# Minibinder edits against ribosomal protein uS9

The target is small ribosomal subunit protein uS9 from *Hydrogenovibrio crunogenus*.

Target sequence: MATEQYYGTGRRKNSVARVFLRAGSGKMTVNGRDVTEYFARETDLMVINQPLEATENADKFDVTITVTGGGTTGQAGAVRHGISRALVVFNEDNRSTLRQRGLLTRDARKVERKKVGLRKARRRPQFSKR

Starting binder: SRKEIKKRVYRAHKRFTRSLGELIQILEDWADSSGGEDRETLDEIIDKLEDLDIFMFDVYDMIMDKLE

A model of the two together, with the target as the first chain:
């Protein structure tokens, strides 16, 4: 029996989150660890849960998250953003609620980030011309 | 009608995102069993797919705003 899953990528500052939602009971894992083990600060846990609470979907999904880059506060924001996008994929009706709460809005002031710890710095020759 | 177009756009984007997520999962599994240059290459590919998803969601938002 295949369970449908809903994917969303989230970003905040230099953090990126890959989020998969499946129908479930509210289990959340981050980088293979329980969410409360990964995010020690209560405020980060509150941030992560905001999109599920706003759409009345608390405890309806198991959530698998991979997050990289930045500090834990930025990572929590990236996770929140990814969950929000996945919830729109689940049900388009969630889009207006999430938008009203600012949970789908990118920080437009952030410049394109380079990932620390990976060799892929942005080094395109195009910067000099054209 | 606009309502019908909106439903078709949503379903198409939903299928796109589902396929993208499946591809990312496959590449994560492959990267987890890899090291060295292979792991670095797979990580770079996954990063590009993340960028693709961000871009496509922005496009989807623009389309759906037009249909409101």
């Amino acid at each position: 029996m295949a369970t449908e899953q809903y994917y969303g990528t989230g970003r905040r500052k230099n953090s990126v989150a890959r989020v998969f939602l499946r129908a479930g009971s509210g289990k959340m894992t981050v980088n293979g660890r329980d969410v409360t083990e990964y995010f020690a600060r209560e405020t980060d846990l509150m941030v992560i849960n905001q999109p599920l609470e706003a759409t009345e979907n608390a405890d309806k999904f198991d959530v698998t998250i991979t997050v990289t880059g930045g500090g834990t506060t930025g990572q929590a924001g990236a996770v929140r953003h990814g969950i929000s996008r996945a919830l729109v994929v689940f049900n388009e009706d969630n889009r207006s609620t999430l938008r009203q709460r600012g949970l789908l809005t990118r920080d437009a002031r952030k410049v394109e980030r380079k990932k620390v710890g990976l060799r892929k710095a942005r080094r395109r020759p195009q910067f000099s011309k054209r | 009608s606009r309502k019908e177009i909106k439903k078709r756009v949503y379903r198409a984007h939903k299928r796109f995102t589902r396929s993208l997520g499946e591809l990312i999962q496959i590449l994560e599994d492959w990267a987890d069993s890899s090291g060295g240059e292979d792991r670095e290459t797979l990580d770079e590919i996954i990063d590009k797919l993340e960028d693709l998803d961000i871009f496509m969601f922005d496009v989807y938002d623009m389309i759906m705003d037009k249909l409101e």

All structures and outcomes here are computed predictions, and none has been checked by experiment.

## Facing the target's strands

Q: The starting binder is the first baseline. What does Gly21→Asn, in its first helix, do?

A: Predicted affinity decreases sharply. Gly21 just grazes target Tyr7 and Phe20, and with Asn the binder cannot be placed reliably. There is probably little room for a side chain here.

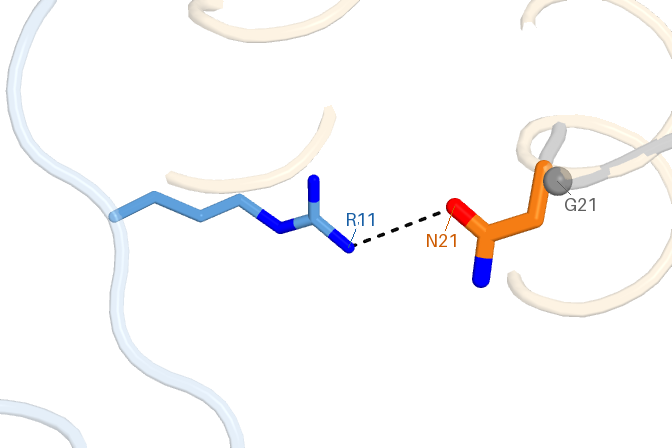
Gly21→Asn with target Arg11, the old binder overlaid on the new pose (old residue gray, new orange, target blue). Only one of the repeated predictions is pictured each time, with dashes for its possible hydrogen bonds; only those that persist from model to model count as bonds in the text.

Q: How does Glu50→Tyr, in helix 2, fare?

A: It brings a large decrease in predicted affinity. Both side chains lie against target Thr9, Val16 and Arg18, but only Glu forms a salt bridge with that arginine. The binder also shifts, suggesting that the charge pair helps position it.

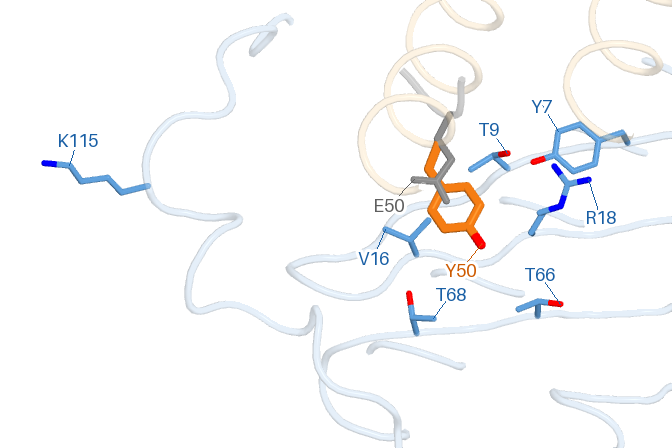
Glu50→Tyr with target Thr9, Val16 and Arg18.

## Around target Val89, Glu92 and Arg95

Q: What follows from His13→Tyr + Glu68→Asp, in helix 1 and at the binder's tail?

A: Predicted affinity decreases. Either ring at position 13 only brushes target Val89, while Asp68 gains a salt bridge to target Arg95. Elsewhere, binder Thr17 loses its packing and Gln25 its hydrogen bond. Neither edit can be blamed alone.

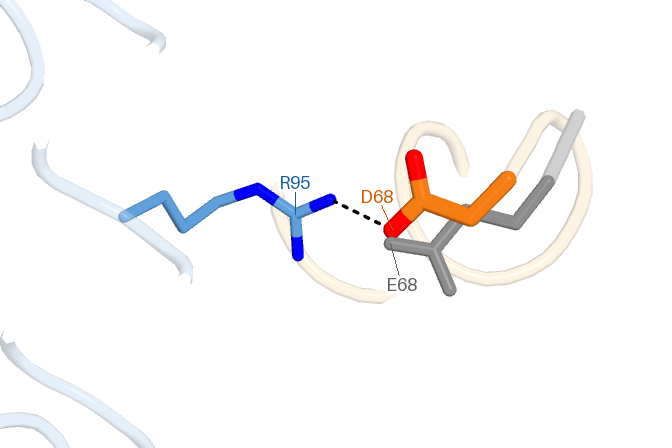
Glu68→Asp with target Arg95.

Q: And Tyr10→Asp + Gln25→Leu, both in helix 1?

A: This mutant's predicted affinity decreases. Asp10 still touches target Glu92 but lacks tyrosine's hydrogen bonds to the target backbone at Val89 and Phe90. Leu25 stays against target Phe20 but cannot hydrogen-bond to Gln5. Either loss could matter.

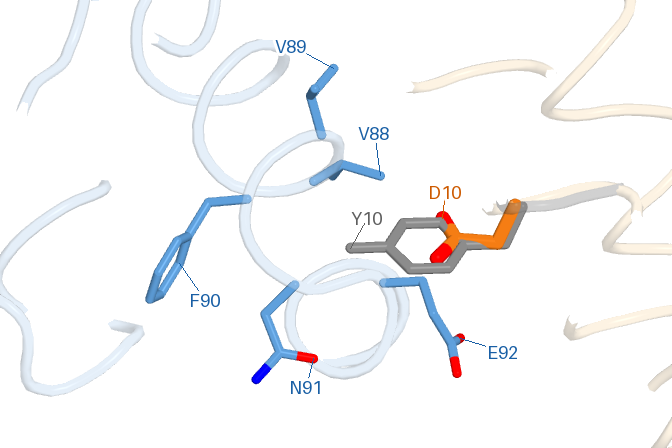
Tyr10→Asp with target Val89, Phe90 and Glu92.

Q: What happens with Met64→Asp, late in helix 2?

A: Predicted affinity decreases steeply. Met64 rests against target Glu92, whereas the mutant has no dependable docking arrangement. Repulsion between neighboring carboxylates is a likely cause.

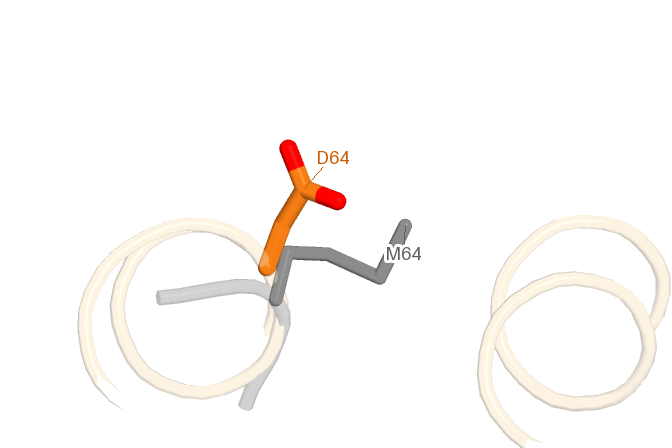
Met64→Asp, with the old binder overlaid on the new pose.

Q: What about Met64→Gln + Glu68→Asp?

A: Predicted affinity increases slightly, and this mutant becomes the baseline. Neutral Gln64 leans on target Arg95 instead of Glu92. Asp68 forms a salt bridge with that arginine, where Glu68 had no lasting partner. Binder Lys6 also pairs with target Glu92, though near the like charge of Arg95. The edits' contributions cannot be separated.

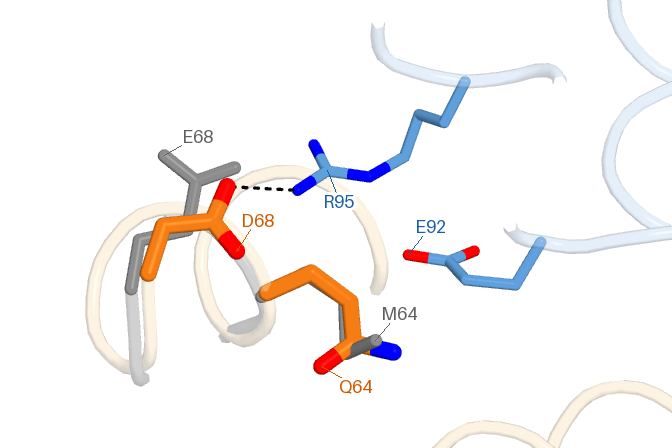
Overlay of Met64→Gln + Glu68→Asp with target Glu92 and Arg95.

## Along both binder helices

Q: Does Asp58→Gln, in helix 2, make a difference?

A: Predicted affinity holds about level, so Asp stays. A salt bridge to target Arg85 gives way to hydrogen bonds with the target backbone at Asp107 and Ala108, plausibly an even trade.

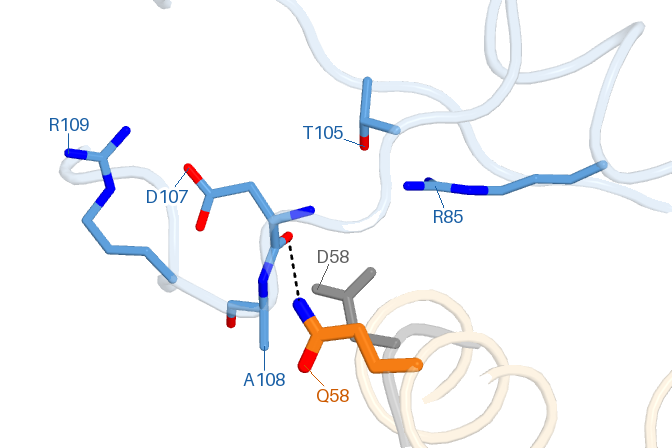
Asp58→Gln with target Arg85, Asp107 and Ala108.

Q: How does the binder respond to Arg18→Ile + Ile46→Leu, one in each helix?

A: Predicted affinity increases, and both edits are kept. Binder Arg18 hardly reaches target Glu4, whereas Ile18 settles against Glu4 and Tyr6. Leu46 largely gives up isoleucine's contact with target Arg18. The new nonpolar packing may explain the gain, but neither edit is tested alone.

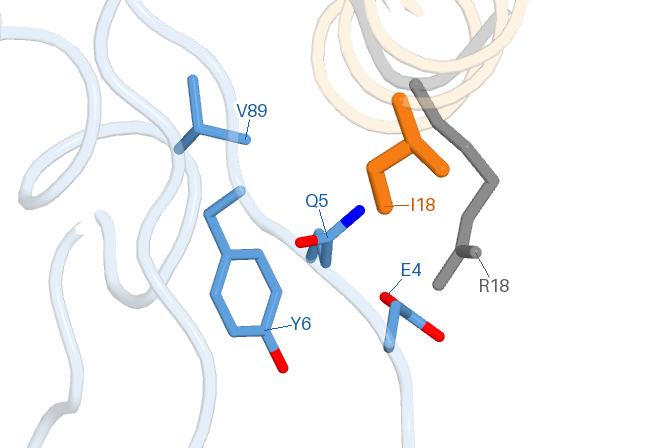
Binder Arg18→Ile with target Glu4 and Tyr6.

Q: What is the effect of Lys14→Phe in helix 1?

A: Predicted affinity decreases greatly. Lys14 lies along target Tyr6 and Val89, and with Phe no convincing complex emerges. A rigid ring may not fit where the slender, flexible lysine does.

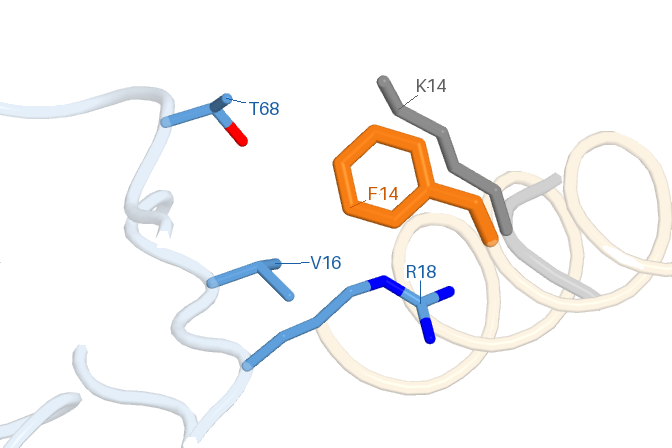
Overlay of Lys14→Phe with target Val16, Arg18 and Thr68.

## The target's helices and adjoining loop

Q: What if Gln64→Met restores the starting residue?

A: Predicted affinity is essentially unchanged, and Gln stays. Met touches target Glu92 and Arg95 but lacks glutamine's hydrogen bond to Glu92. Either uncharged side chain seems acceptable here.

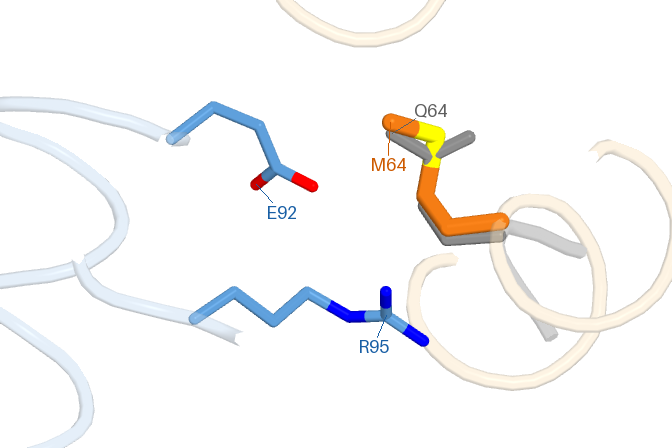
Gln64→Met with target Glu92 and Arg95.

Q: How does Asp61→Glu, in helix 2, compare?

A: There is little change in predicted affinity, and the baseline stands. The longer acid pairs with target Arg99 instead of Arg95, apparently an equivalent partner.

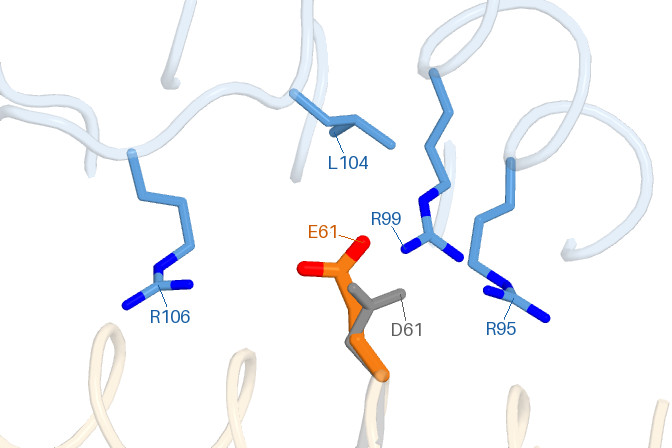
Overlay of Asp61→Glu with target Arg95 and Arg99.

Q: One turn along, what does Asp65→Gln do?

A: Predicted affinity stays about the same, so the edit is dropped. Salt bridges to target Arg95 and Arg99 become simple contact with Arg99. New pairs elsewhere, including binder Lys14 with target Glu4, may compensate.

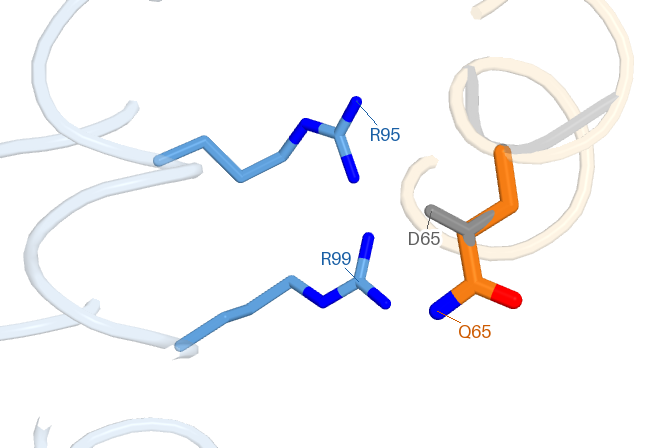
Overlay of Asp65→Gln with target Arg95 and Arg99.

Q: What does His13→Tyr do as a single edit?

A: A slight increase in predicted affinity makes this the baseline. Tyr, like His, only skims target Val89, so local contacts offer no explanation. Farther away, binder Asp58 and Asp61 gain contacts with target Arg106. Tyr13 and Asp68 together fared worse in the starting binder, so their effect seems to depend on context.

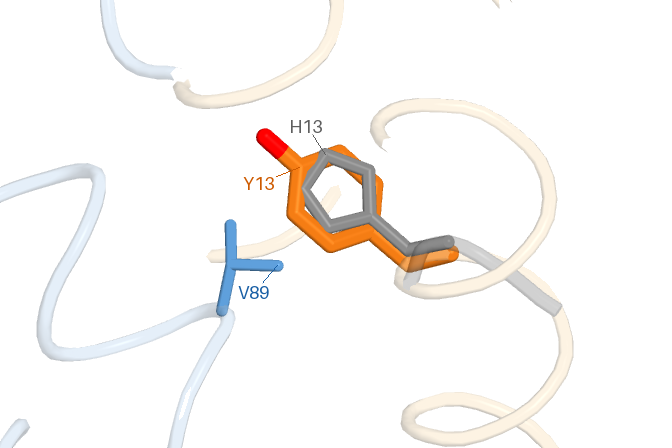
His13→Tyr with target Val89.

Q: What comes of Asp61→Trp?

A: Predicted affinity hardly moves, and Asp remains. Salt bridges to target Arg95, Arg99 and Arg106 are replaced by packing against Arg99, Leu104, Thr105 and Arg106. The broad ring may recover what the lost charge provided.

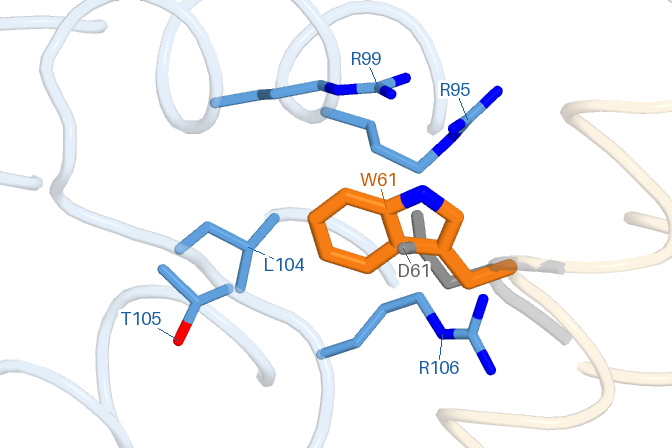
Asp61→Trp with target Arg99, Leu104, Thr105 and Arg106.

## Near the target's N-terminal strand and Val89

Q: How does Thr17→Ala, in helix 1, turn out?

A: Predicted affinity increases, and Ala17 joins the baseline. Both residues touch target Val89, but binder Ile18 now regains target Tyr6, and binder Tyr10 adds a hydrogen bond to the backbone of target Asn91. Small, helix-favoring alanine may let this helix seat better.

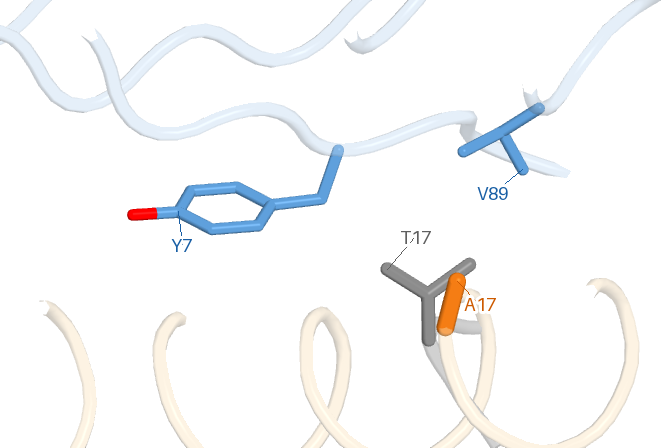
Thr17→Ala with target Tyr7 and Val89.

Q: What does the charge reversal Asp47→Arg do in helix 2?

A: It increases predicted affinity slightly and is carried forward. Either residue makes only glancing contact with target Arg11, so the contacts leave the gain unexplained.

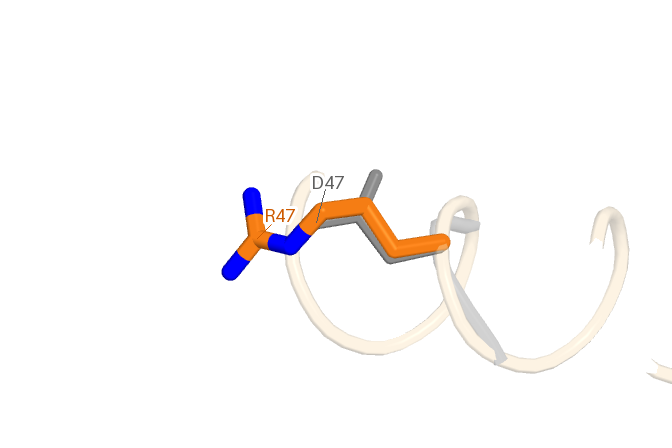
Asp47→Arg on the binder.

Q: What happens with Ile18→Phe?

A: Predicted affinity is much the same, and Ile is retained. Phe keeps target Glu4 and Tyr6 and also reaches Val89. Binder Tyr10 and Lys14 lose hydrogen bonds to the target backbone, perhaps offsetting the added packing.

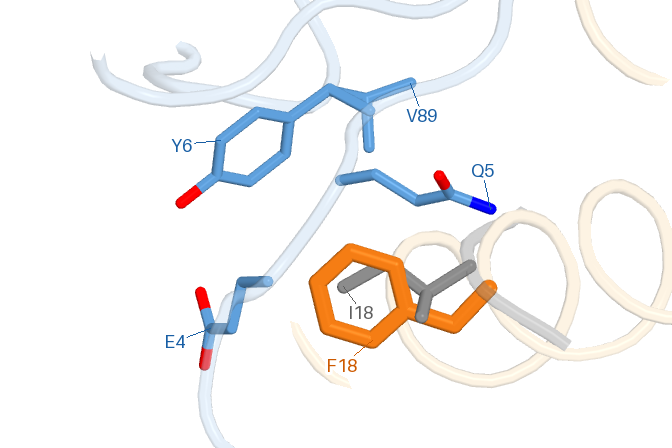
Ile18→Phe with target Glu4, Tyr6 and Val89.

Q: And Lys14→Val + Tyr60→Leu, spanning both helices?

A: Predicted affinity decreases, so neither is kept. Val14 still meets target Val89 but loses lysine's hydrogen bond to the Phe90 backbone. Tyr60 touches and hydrogen-bonds to target Glu92, whereas Leu60 finds no lasting partner. Both edits remove reach and a polar tip, and either could be responsible.

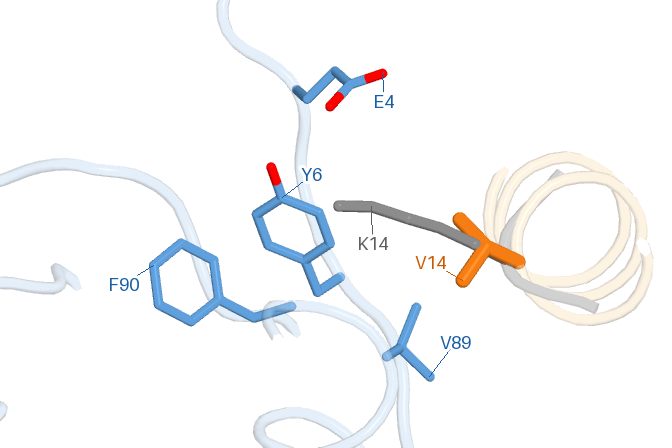
Lys14→Val with target Val89 and Phe90.

Q: What results from Asp51→Ser in helix 2?

A: Predicted affinity remains about level, and the baseline keeps Asp. The salt bridge to target Arg11 becomes a hydrogen bond, which appears to serve similarly.

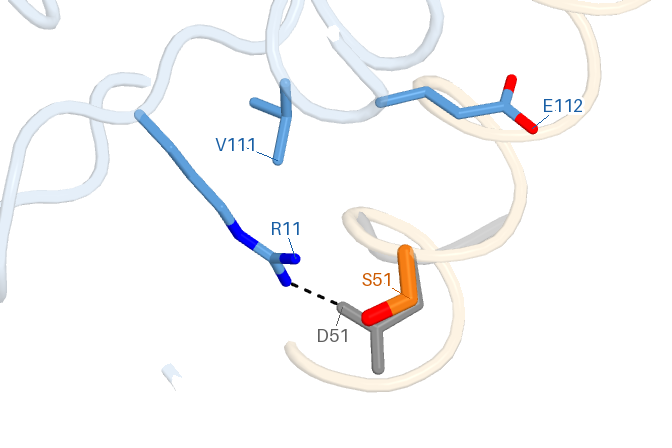
Asp51→Ser with target Arg11, Val111 and Glu112.

## The whole interface

The best design carries His13→Tyr + Thr17→Ala + Arg18→Ile + Ile46→Leu + Asp47→Arg + Met64→Gln + Glu68→Asp. Its predicted affinity is far above the starting binder's, and its interface is modelled with confidence.

Final binder: SRKEIKKRVYRAYKRFAISLGELIQILEDWADSSGGEDRETLDEILRKLEDLDIFMFDVYDMIQDKLD

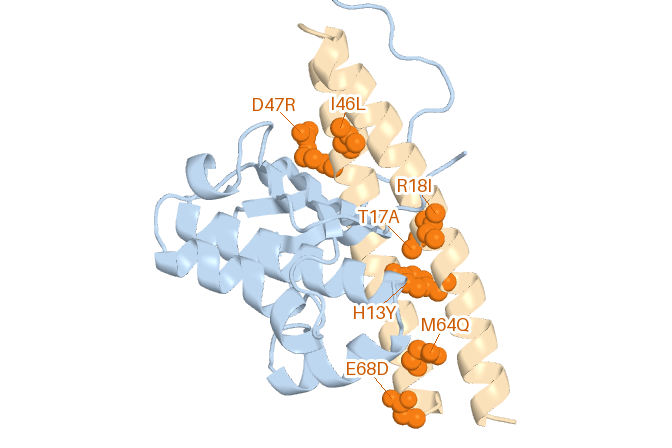
The final complex, with the target pale blue, the binder pale orange and side chains that differ from the start as orange spheres.

On binder helix 1, the predictions favor small residues at 17 and 21, a hydrophobe such as Ile or Phe at 18, and flexible Lys at 14. Tyr10 hydrogen-bonds to the target backbone from Val89 to Asn91 and looks worth keeping, though it is only changed alongside another edit.

On helix 2, they favor Glu50 opposite target Arg18, uncharged Gln or Met at 64, and probably Tyr60 against target Glu92. Binder Asp53, Ile54 and Phe57 go untested but hold contacts in both the starting and final designs. The acids at binder positions 51, 58, 61 and 65 face target arginines, yet each tolerates a neutral replacement that preserves some contact.

The predictions argue against enlarging binder Gly21, putting an aromatic ring at 14 or 50, or placing an acid at 64 beside target Glu92.